# Fitting a minibinder to an ESAT-6-like protein

The surface covered by this binder runs along the helices of an ESAT-6-like protein from Bacillales. It is a strip of nonpolar side chains bordered by polar and charged ones. The 93-residue minibinder lays its second and third helices against it.

Target: MAQHIDAKPEELRGSADRYMKASENTESVIGDLDTEKGFLLDSWKGAAQEAFVSQYEELRPSFVQMKELAAQISEQLRQSANAIEENDANIASRIRG

Starting binder: GDEFELAEFLIEELIDPIEEIMERNPDGPESEQEIFKILIKVLRKLLKILKDAKDEDDKRFKKFLKRMARKFIKMFREFIEIIADDARAAESD

Computed backbone of the complex, before any changes:
């Protein structure tokens, strides 16, 4: 559940946009690093290059996890905004009705 | 030479603010807490990579590691800023 239970829908959607952008930027960094790894494998041979590739391969799942968590937070914030709007519409309908 | 030391210093400077935000906001959303735990794990591994490469003489490899560290620092600052802003908004209420 998002920490902004009492926040207005537009505030929640603004935060969701920030988290989605962070997820997209993380994916872009992963892509850039995959490319750099490819250049290293093509152009260098040595213990330091092998150590870097090994360490990067250990780190990569953590980057994917960060990307996925940021996207999940973004979706949760959007769903909270939608639920608040639906609840407000239901309350307004009951008052008229 | 000192480029690795500067990168190590900047990375260490990111860990303290993350831990401070987590300590001041123990009731924060679990998903934000999980992001911070992953950030700390990644920052510590990056420090190990830089320390292991400190004595390497290949200038192209060192330049590559510096570029990588800069990308990580930029990405991590973005996450820290978002979550710190969320924590300040929660405190205002």
């Amino acid at each position: 559940m998002a920490q902004h239970i009492d926040a207005k829908p537009e505030e929640l959607r603004g935060s969701a946009d920030r988290y989605m952008k962070a997820s997209e930027n993380t994916e872009s960094v992963i892509g850039d690093l995959d490319t750099e790894k490819g250049f290293l494998l093509d152009s260098w041979k040595g213990a330091a290059q092998e150590a870097f590739v090994s360490q990067y391969e250990e780190l990569r799942p953590s980057f994917v996890q960060m990307k996925e968590l940021a996207a999940q937070i973004s979706e949760q914030l959007r769903q909270s905004a939608n639920a608040i709007e639906e609840n407000d519409a239901n309350i307004a309908s009951r008052i008229r009705g | 030479g000192d480029e690795f030391e500067l990168a190590e210093f900047l990375i260490e400077e990111l860990i303290d603010p993350i831990e401070e935000i987590m300590e001041r906001n123990p009731d924060g959303p679990e998903s934000e807490q999980e992001i911070f735990k992953i950030l700390i794990k990644v920052l510590r591994k990056l420090l190990k990579i830089l320390k292991d490469a400190k004595d390497e003489d290949d200038k192209r490899f060192k330049k590559f590691l510096k570029r990588m560290a800069r990308k990580f620092i930029k990405m991590f600052r973005e996450f820290i800023e978002i979550i710190a802003d969320d924590a300040r908004a929660a405190e205002s209420d």

All structures and binding outcomes here come from computer prediction rather than experiment. Each variant mutates the binder and is compared with the best design so far, initially the starting one.

## 1. I82->V

I82, in helix 3, rests against target R18 and Y19. When valine is introduced, predicted binding weakens. No reliable pose emerges, so we can only infer that the missing methyl group matters.

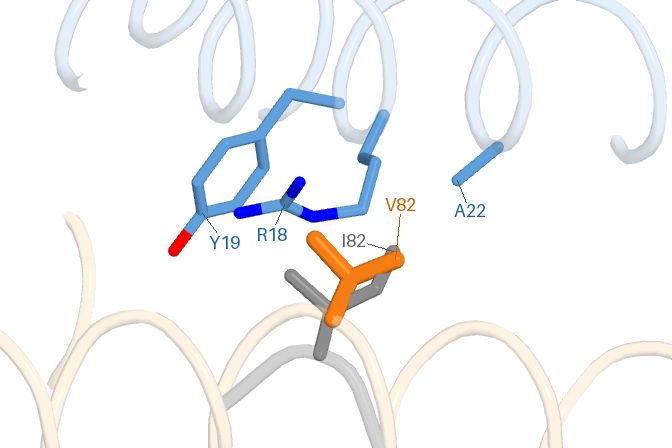
I82->V near target R18, Y19 and A22, with the old side chain gray, the new one orange and target residues blue. Dashes in these pictures mark polar contacts in a single prediction; some don't hold up in repeat predictions, and the text doesn't count them.

## 2. I38->Q and D58->F

I38, in helix 2, touches target S62, Q65 and M66, while loop residue D58 touches target W44. With both mutations in place, the target is predicted to be engaged less well. The placement is too uncertain to read, and neither mutation can be singled out.

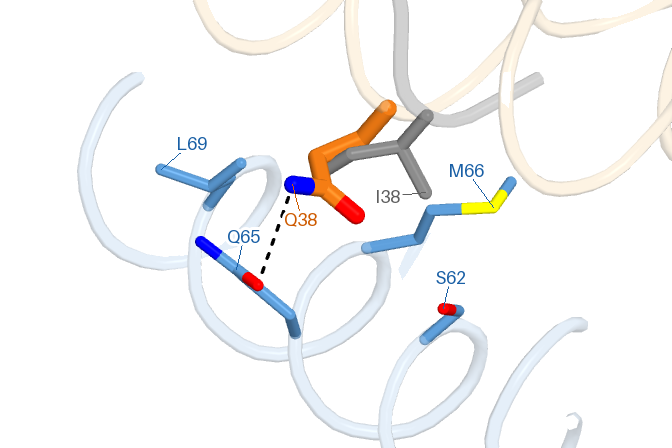
I38->Q beside target S62, Q65, M66 and L69.

## 3. M75->H

M75, in helix 3, lies against target T26, V29 and F63. After the change to histidine, predicted affinity holds. H75 leaves F63, reaches target N25 and hydrogen-bonds to T26, perhaps offsetting lost packing with a polar contact. Methionine stays.

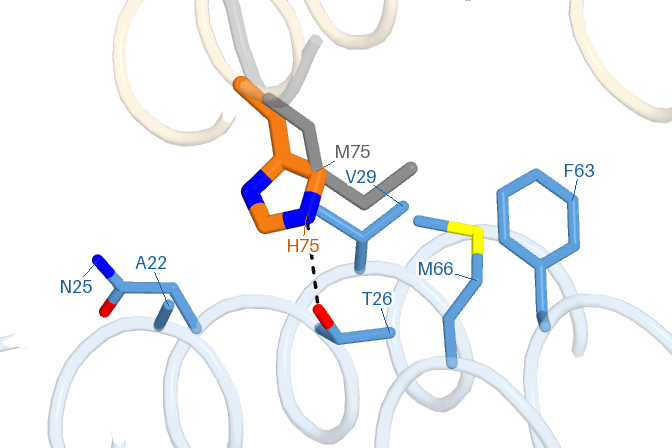
M75->H among target N25, T26, V29 and F63.

## 4. F79->V

F79, in helix 3, covers target A22, M66 and A70. With valine here, modelled binding suffers. There is no trustworthy pose, but valine probably cannot fill the space beside two small alanines.

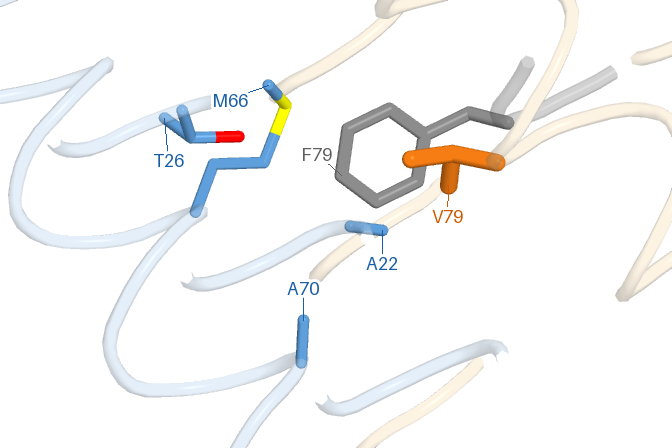
F79->V near target A22, T26, M66 and A70.

## 5. K45->R and F61->M

K45, in helix 2, touches target L59; F61, in helix 3, touches target W44, A48 and F52. When both mutations are introduced, predicted binding is essentially unchanged. R45 adds a hydrogen bond to target Q55 and a salt bridge to target E58, and M61 extends to target L40 and Q49. Extra contacts need not bring a gain, and neither mutation is kept.

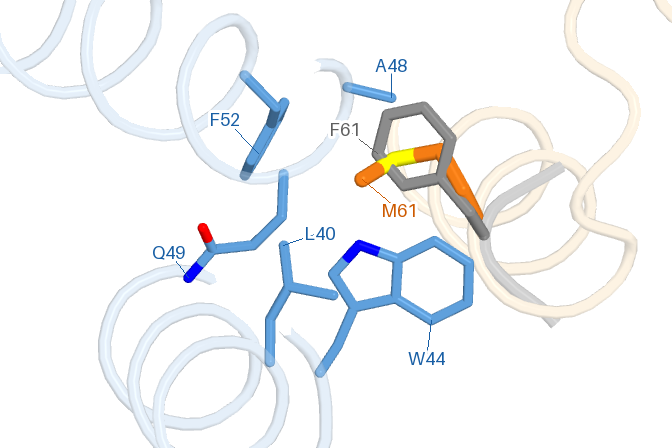
F61->M among target L40, W44, A48, Q49 and F52.

## 6. I35->V

I35, in helix 2, meets target L69 and I73. With valine in place, the target is engaged about as well in the model. V35 retains only L69, suggesting that isoleucine's contact with I73 adds little. The mutation is dropped.

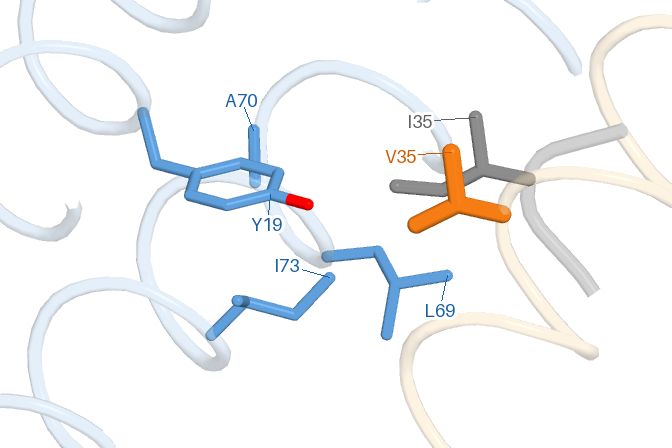
I35->V near target L69 and I73.

## 7. I35->Y

The same isoleucine, against target L69 and I73, now becomes tyrosine. As a result, predicted affinity increases. Y35 keeps both partners and reaches target Y19, M66 and A70, probably filling space that isoleucine and valine leave open. This becomes the best design so far.

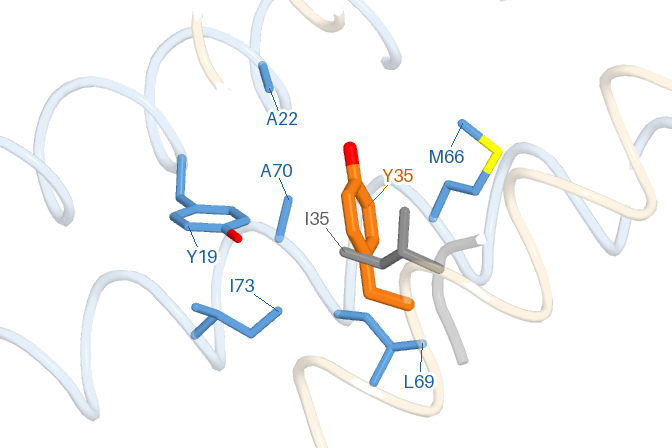
I35->Y among target Y19, M66, L69, A70 and I73.

## 8. F72->L

F72, in helix 3, leans on target L33. With leucine substituted, predicted binding suffers. L72 touches target F63 instead, so the ring may cover L33 in a way leucine cannot.

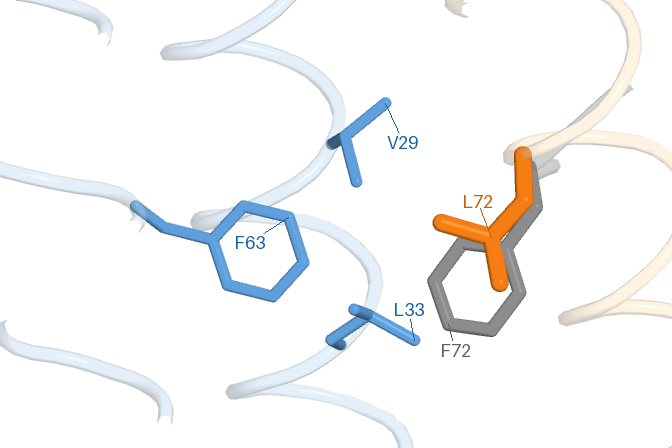
F72->L near target V29, L33 and F63.

## 9. D85->G

D85, in helix 3, hydrogen-bonds to target S15 and forms a salt bridge with target R18. When glycine is introduced, predicted binding improves. G85 only grazes R18, so the contacts do not explain the gain, although exposed polar pairs often contribute little because water competes for them. G85 is carried forward.

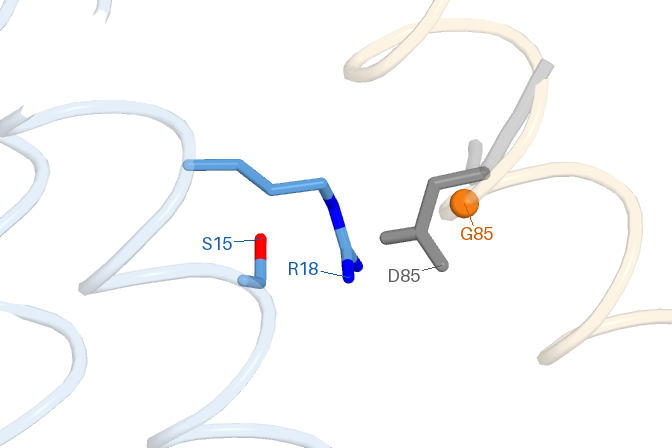
D85->G beside target S15 and R18.

## 10. V42->I

V42, in helix 2, sits among target L59, S62, F63 and M66. With isoleucine in place, the target is engaged far worse in the prediction. I42 loses L59, and binder I38 loses M66. The added methyl group probably crowds a snug site.

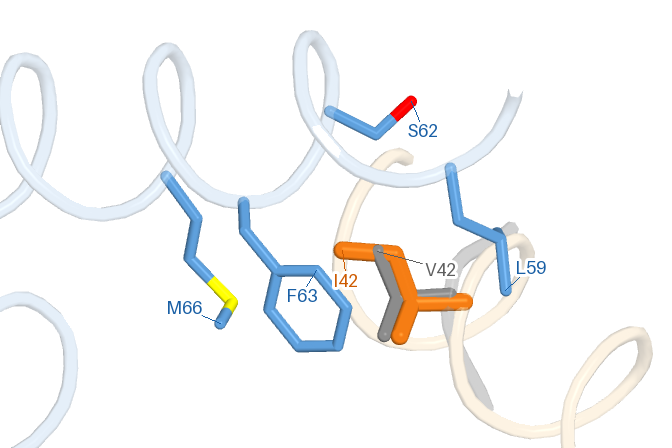
V42->I among target L59, S62, F63 and M66.

## 11. F79->Y

In the best design so far, F79 rests on target M66. As a result of the change to tyrosine, predicted affinity decreases. Y79 still touches M66 but makes no hydrogen bond to the target, so its hydroxyl may be buried without a partner.

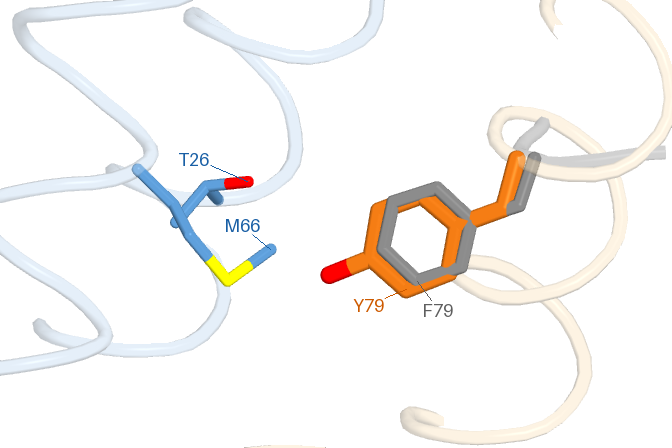
F79->Y near target T26 and M66.

## 12. I38->V and I82->V

I38 touches target S62, Q65 and M66, and I82 touches target R18 and Y19. With both shortened, modelled binding suffers greatly. V38 loses S62 and V82 loses Y19. Thinner packing at separate sites is a plausible cause, though this variant cannot divide the blame.

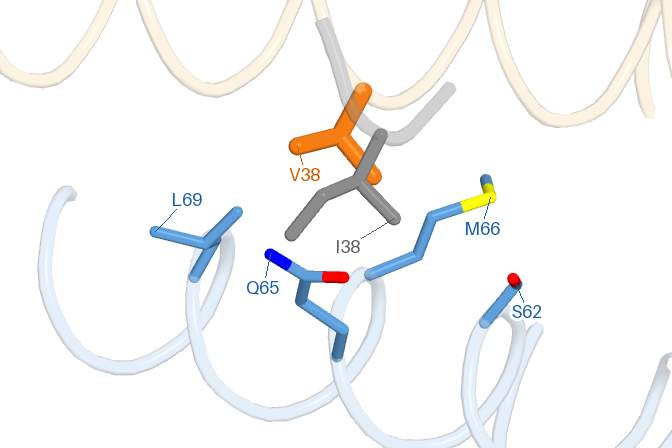
I38->V beside target S62, Q65, M66 and L69.

## 13. D93->Q

D93, the binder's last residue, lies near the like charge of target D6. When glutamine is introduced, predicted binding weakens. Q93 has no lasting target contact. Removing a repulsion would ordinarily help, and the contacts leave this result unexplained.

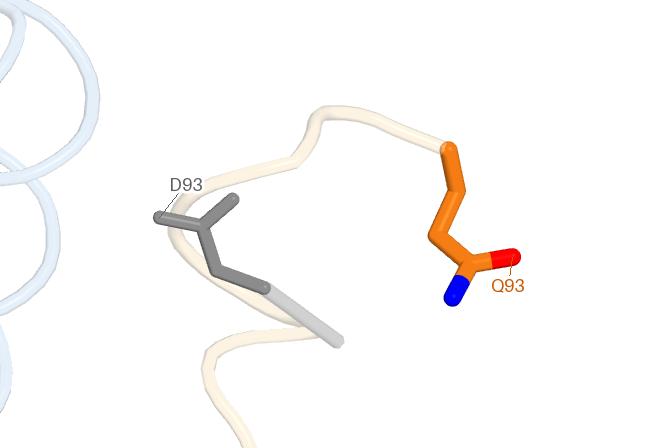
D93->Q, with the old binder laid onto the new pose and no target residue close enough to draw.

## 14. I82->V

This mutation returns alone, now alongside Y35 and G85, with I82 still against target R18 and Y19. With valine in place, the target is predicted to be engaged less well. V82 keeps both partners but presumably fits them more loosely, consistent with variants 1 and 12.

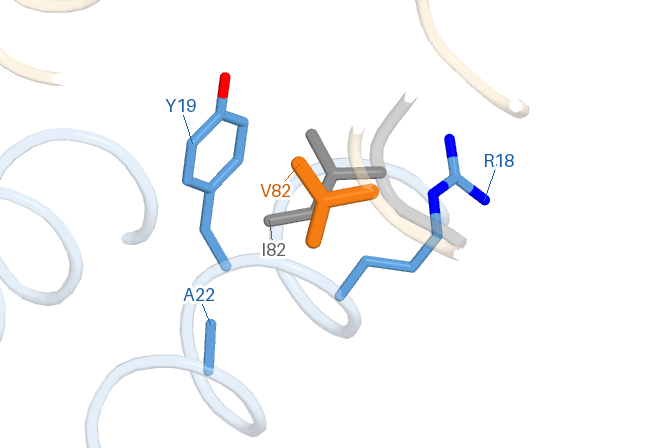
I82->V near target R18, Y19 and A22.

## 15. S31->T and Y35->L

In helix 2, S31 hydrogen-bonds to target Q76, and Y35 touches target Y19, M66, L69, A70 and I73. As a result of the two mutations, predicted affinity increases. T31 keeps the hydrogen bond and adds packing against I73 and Q76. L35 retains all of tyrosine's partners except A70, suggesting that reach matters more here than an aromatic ring. Both are carried forward, with no way to apportion the credit.

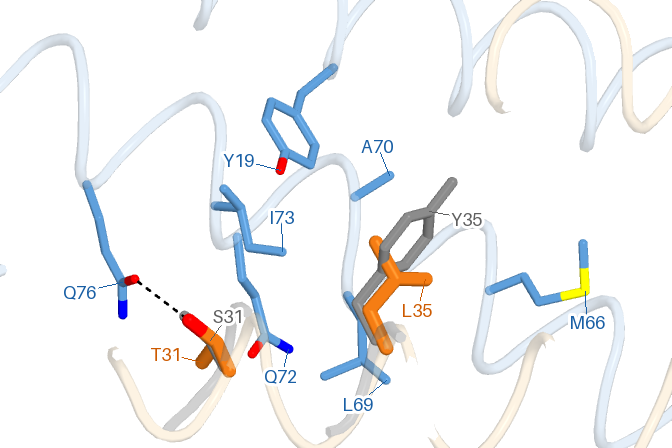
S31->T and Y35->L among target Y19, M66, L69, I73 and Q76.

## 16. F64->V and F79->Y

In helix 3, F64 touches target E36, L40 and F52, and F79 touches target A22, M66 and A70. Under this pair of mutations, predicted binding is about the same. V64 loses F52, while Y79 loses A70 but hydrogen-bonds to target T26. A satisfied hydroxyl could explain the difference from variant 11, although the rest of the binder differs too. Neither is kept.

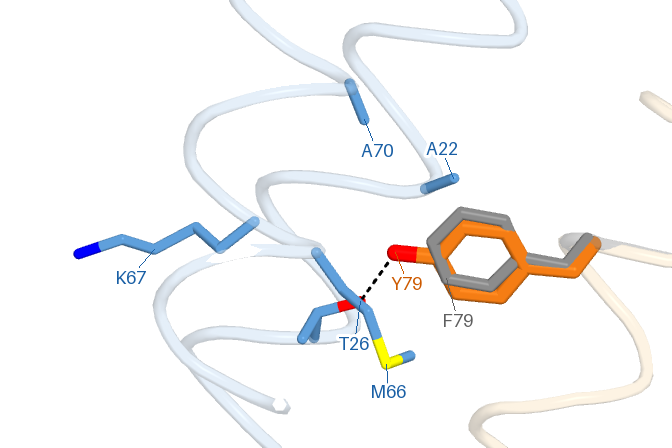
F79->Y near target A22, T26, M66 and A70.

## 17. E56->D

E56, in the loop before helix 3, just brushes target A48. When aspartate is introduced, predicted binding weakens sharply. D56 settles against A48 and binder D58 hydrogen-bonds to target Q49. Meanwhile binder T31, L35 and F61 lose target I73, Y19 and L40, respectively. The shorter side chain may shift the whole binder, though the cause is uncertain.

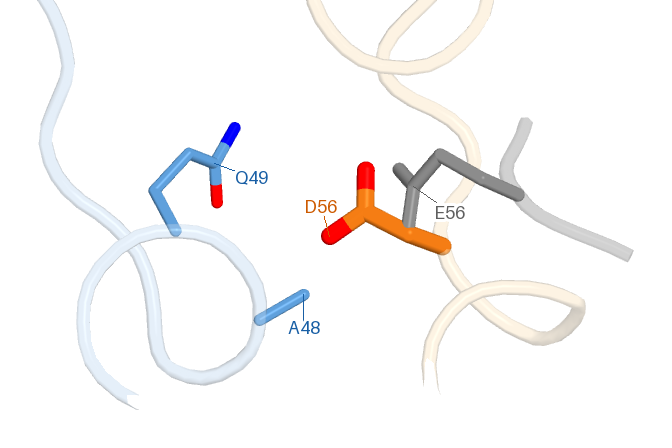
E56->D near target A48 and Q49.

## What this target wants from a binder

The best design overall is variant 15, carrying S31->T, I35->L and D85->G relative to the start. It is predicted to bind far better than the starting design, with a confidently modelled interface.

Final binder: GDEFELAEFLIEELIDPIEEIMERNPDGPETEQELFKILIKVLRKLLKILKDAKDEDDKRFKKFLKRMARKFIKMFREFIEIIAGDARAAESD

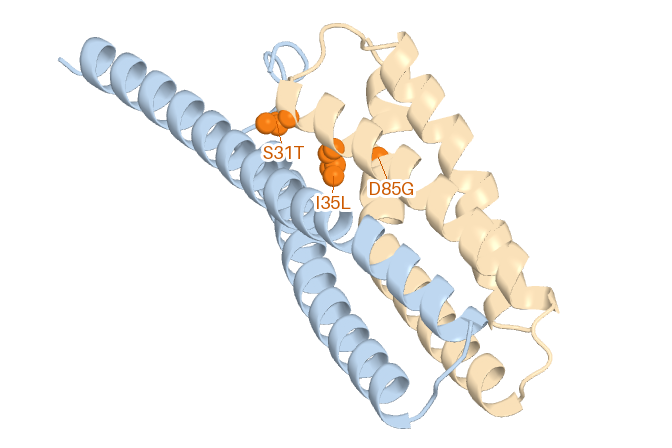
The final complex, with the target pale blue, the binder pale orange and side chains that differ from the start as orange spheres.

The predictions favor closely fitted nonpolar side chains along both binding helices. In helix 2, they favor a residue at 35 that reaches target Y19 and M66: tyrosine, or leucine paired with T31 against target I73 and Q76. Position 42 prefers valine to the larger isoleucine. Isoleucine is the safer choice at 38, though it is only changed in combination.

In helix 3, they favor phenylalanine at 72 against target L33, phenylalanine at 79 against target M66, and isoleucine at 82 against target R18 and Y19. Binder F61 and F64 cover the patch around target L40 and F52; these positions and 75 tolerate some substitution. Position 85 does better as glycine than as aspartate.

The predictions argue against shrinking 72, 79 or 82, enlarging 42, or burying a hydroxyl without a partner. They also favor leaving E56 and D93 alone, despite how little these touch the target. An added salt bridge or hydrogen bond is no guarantee of stronger predicted binding.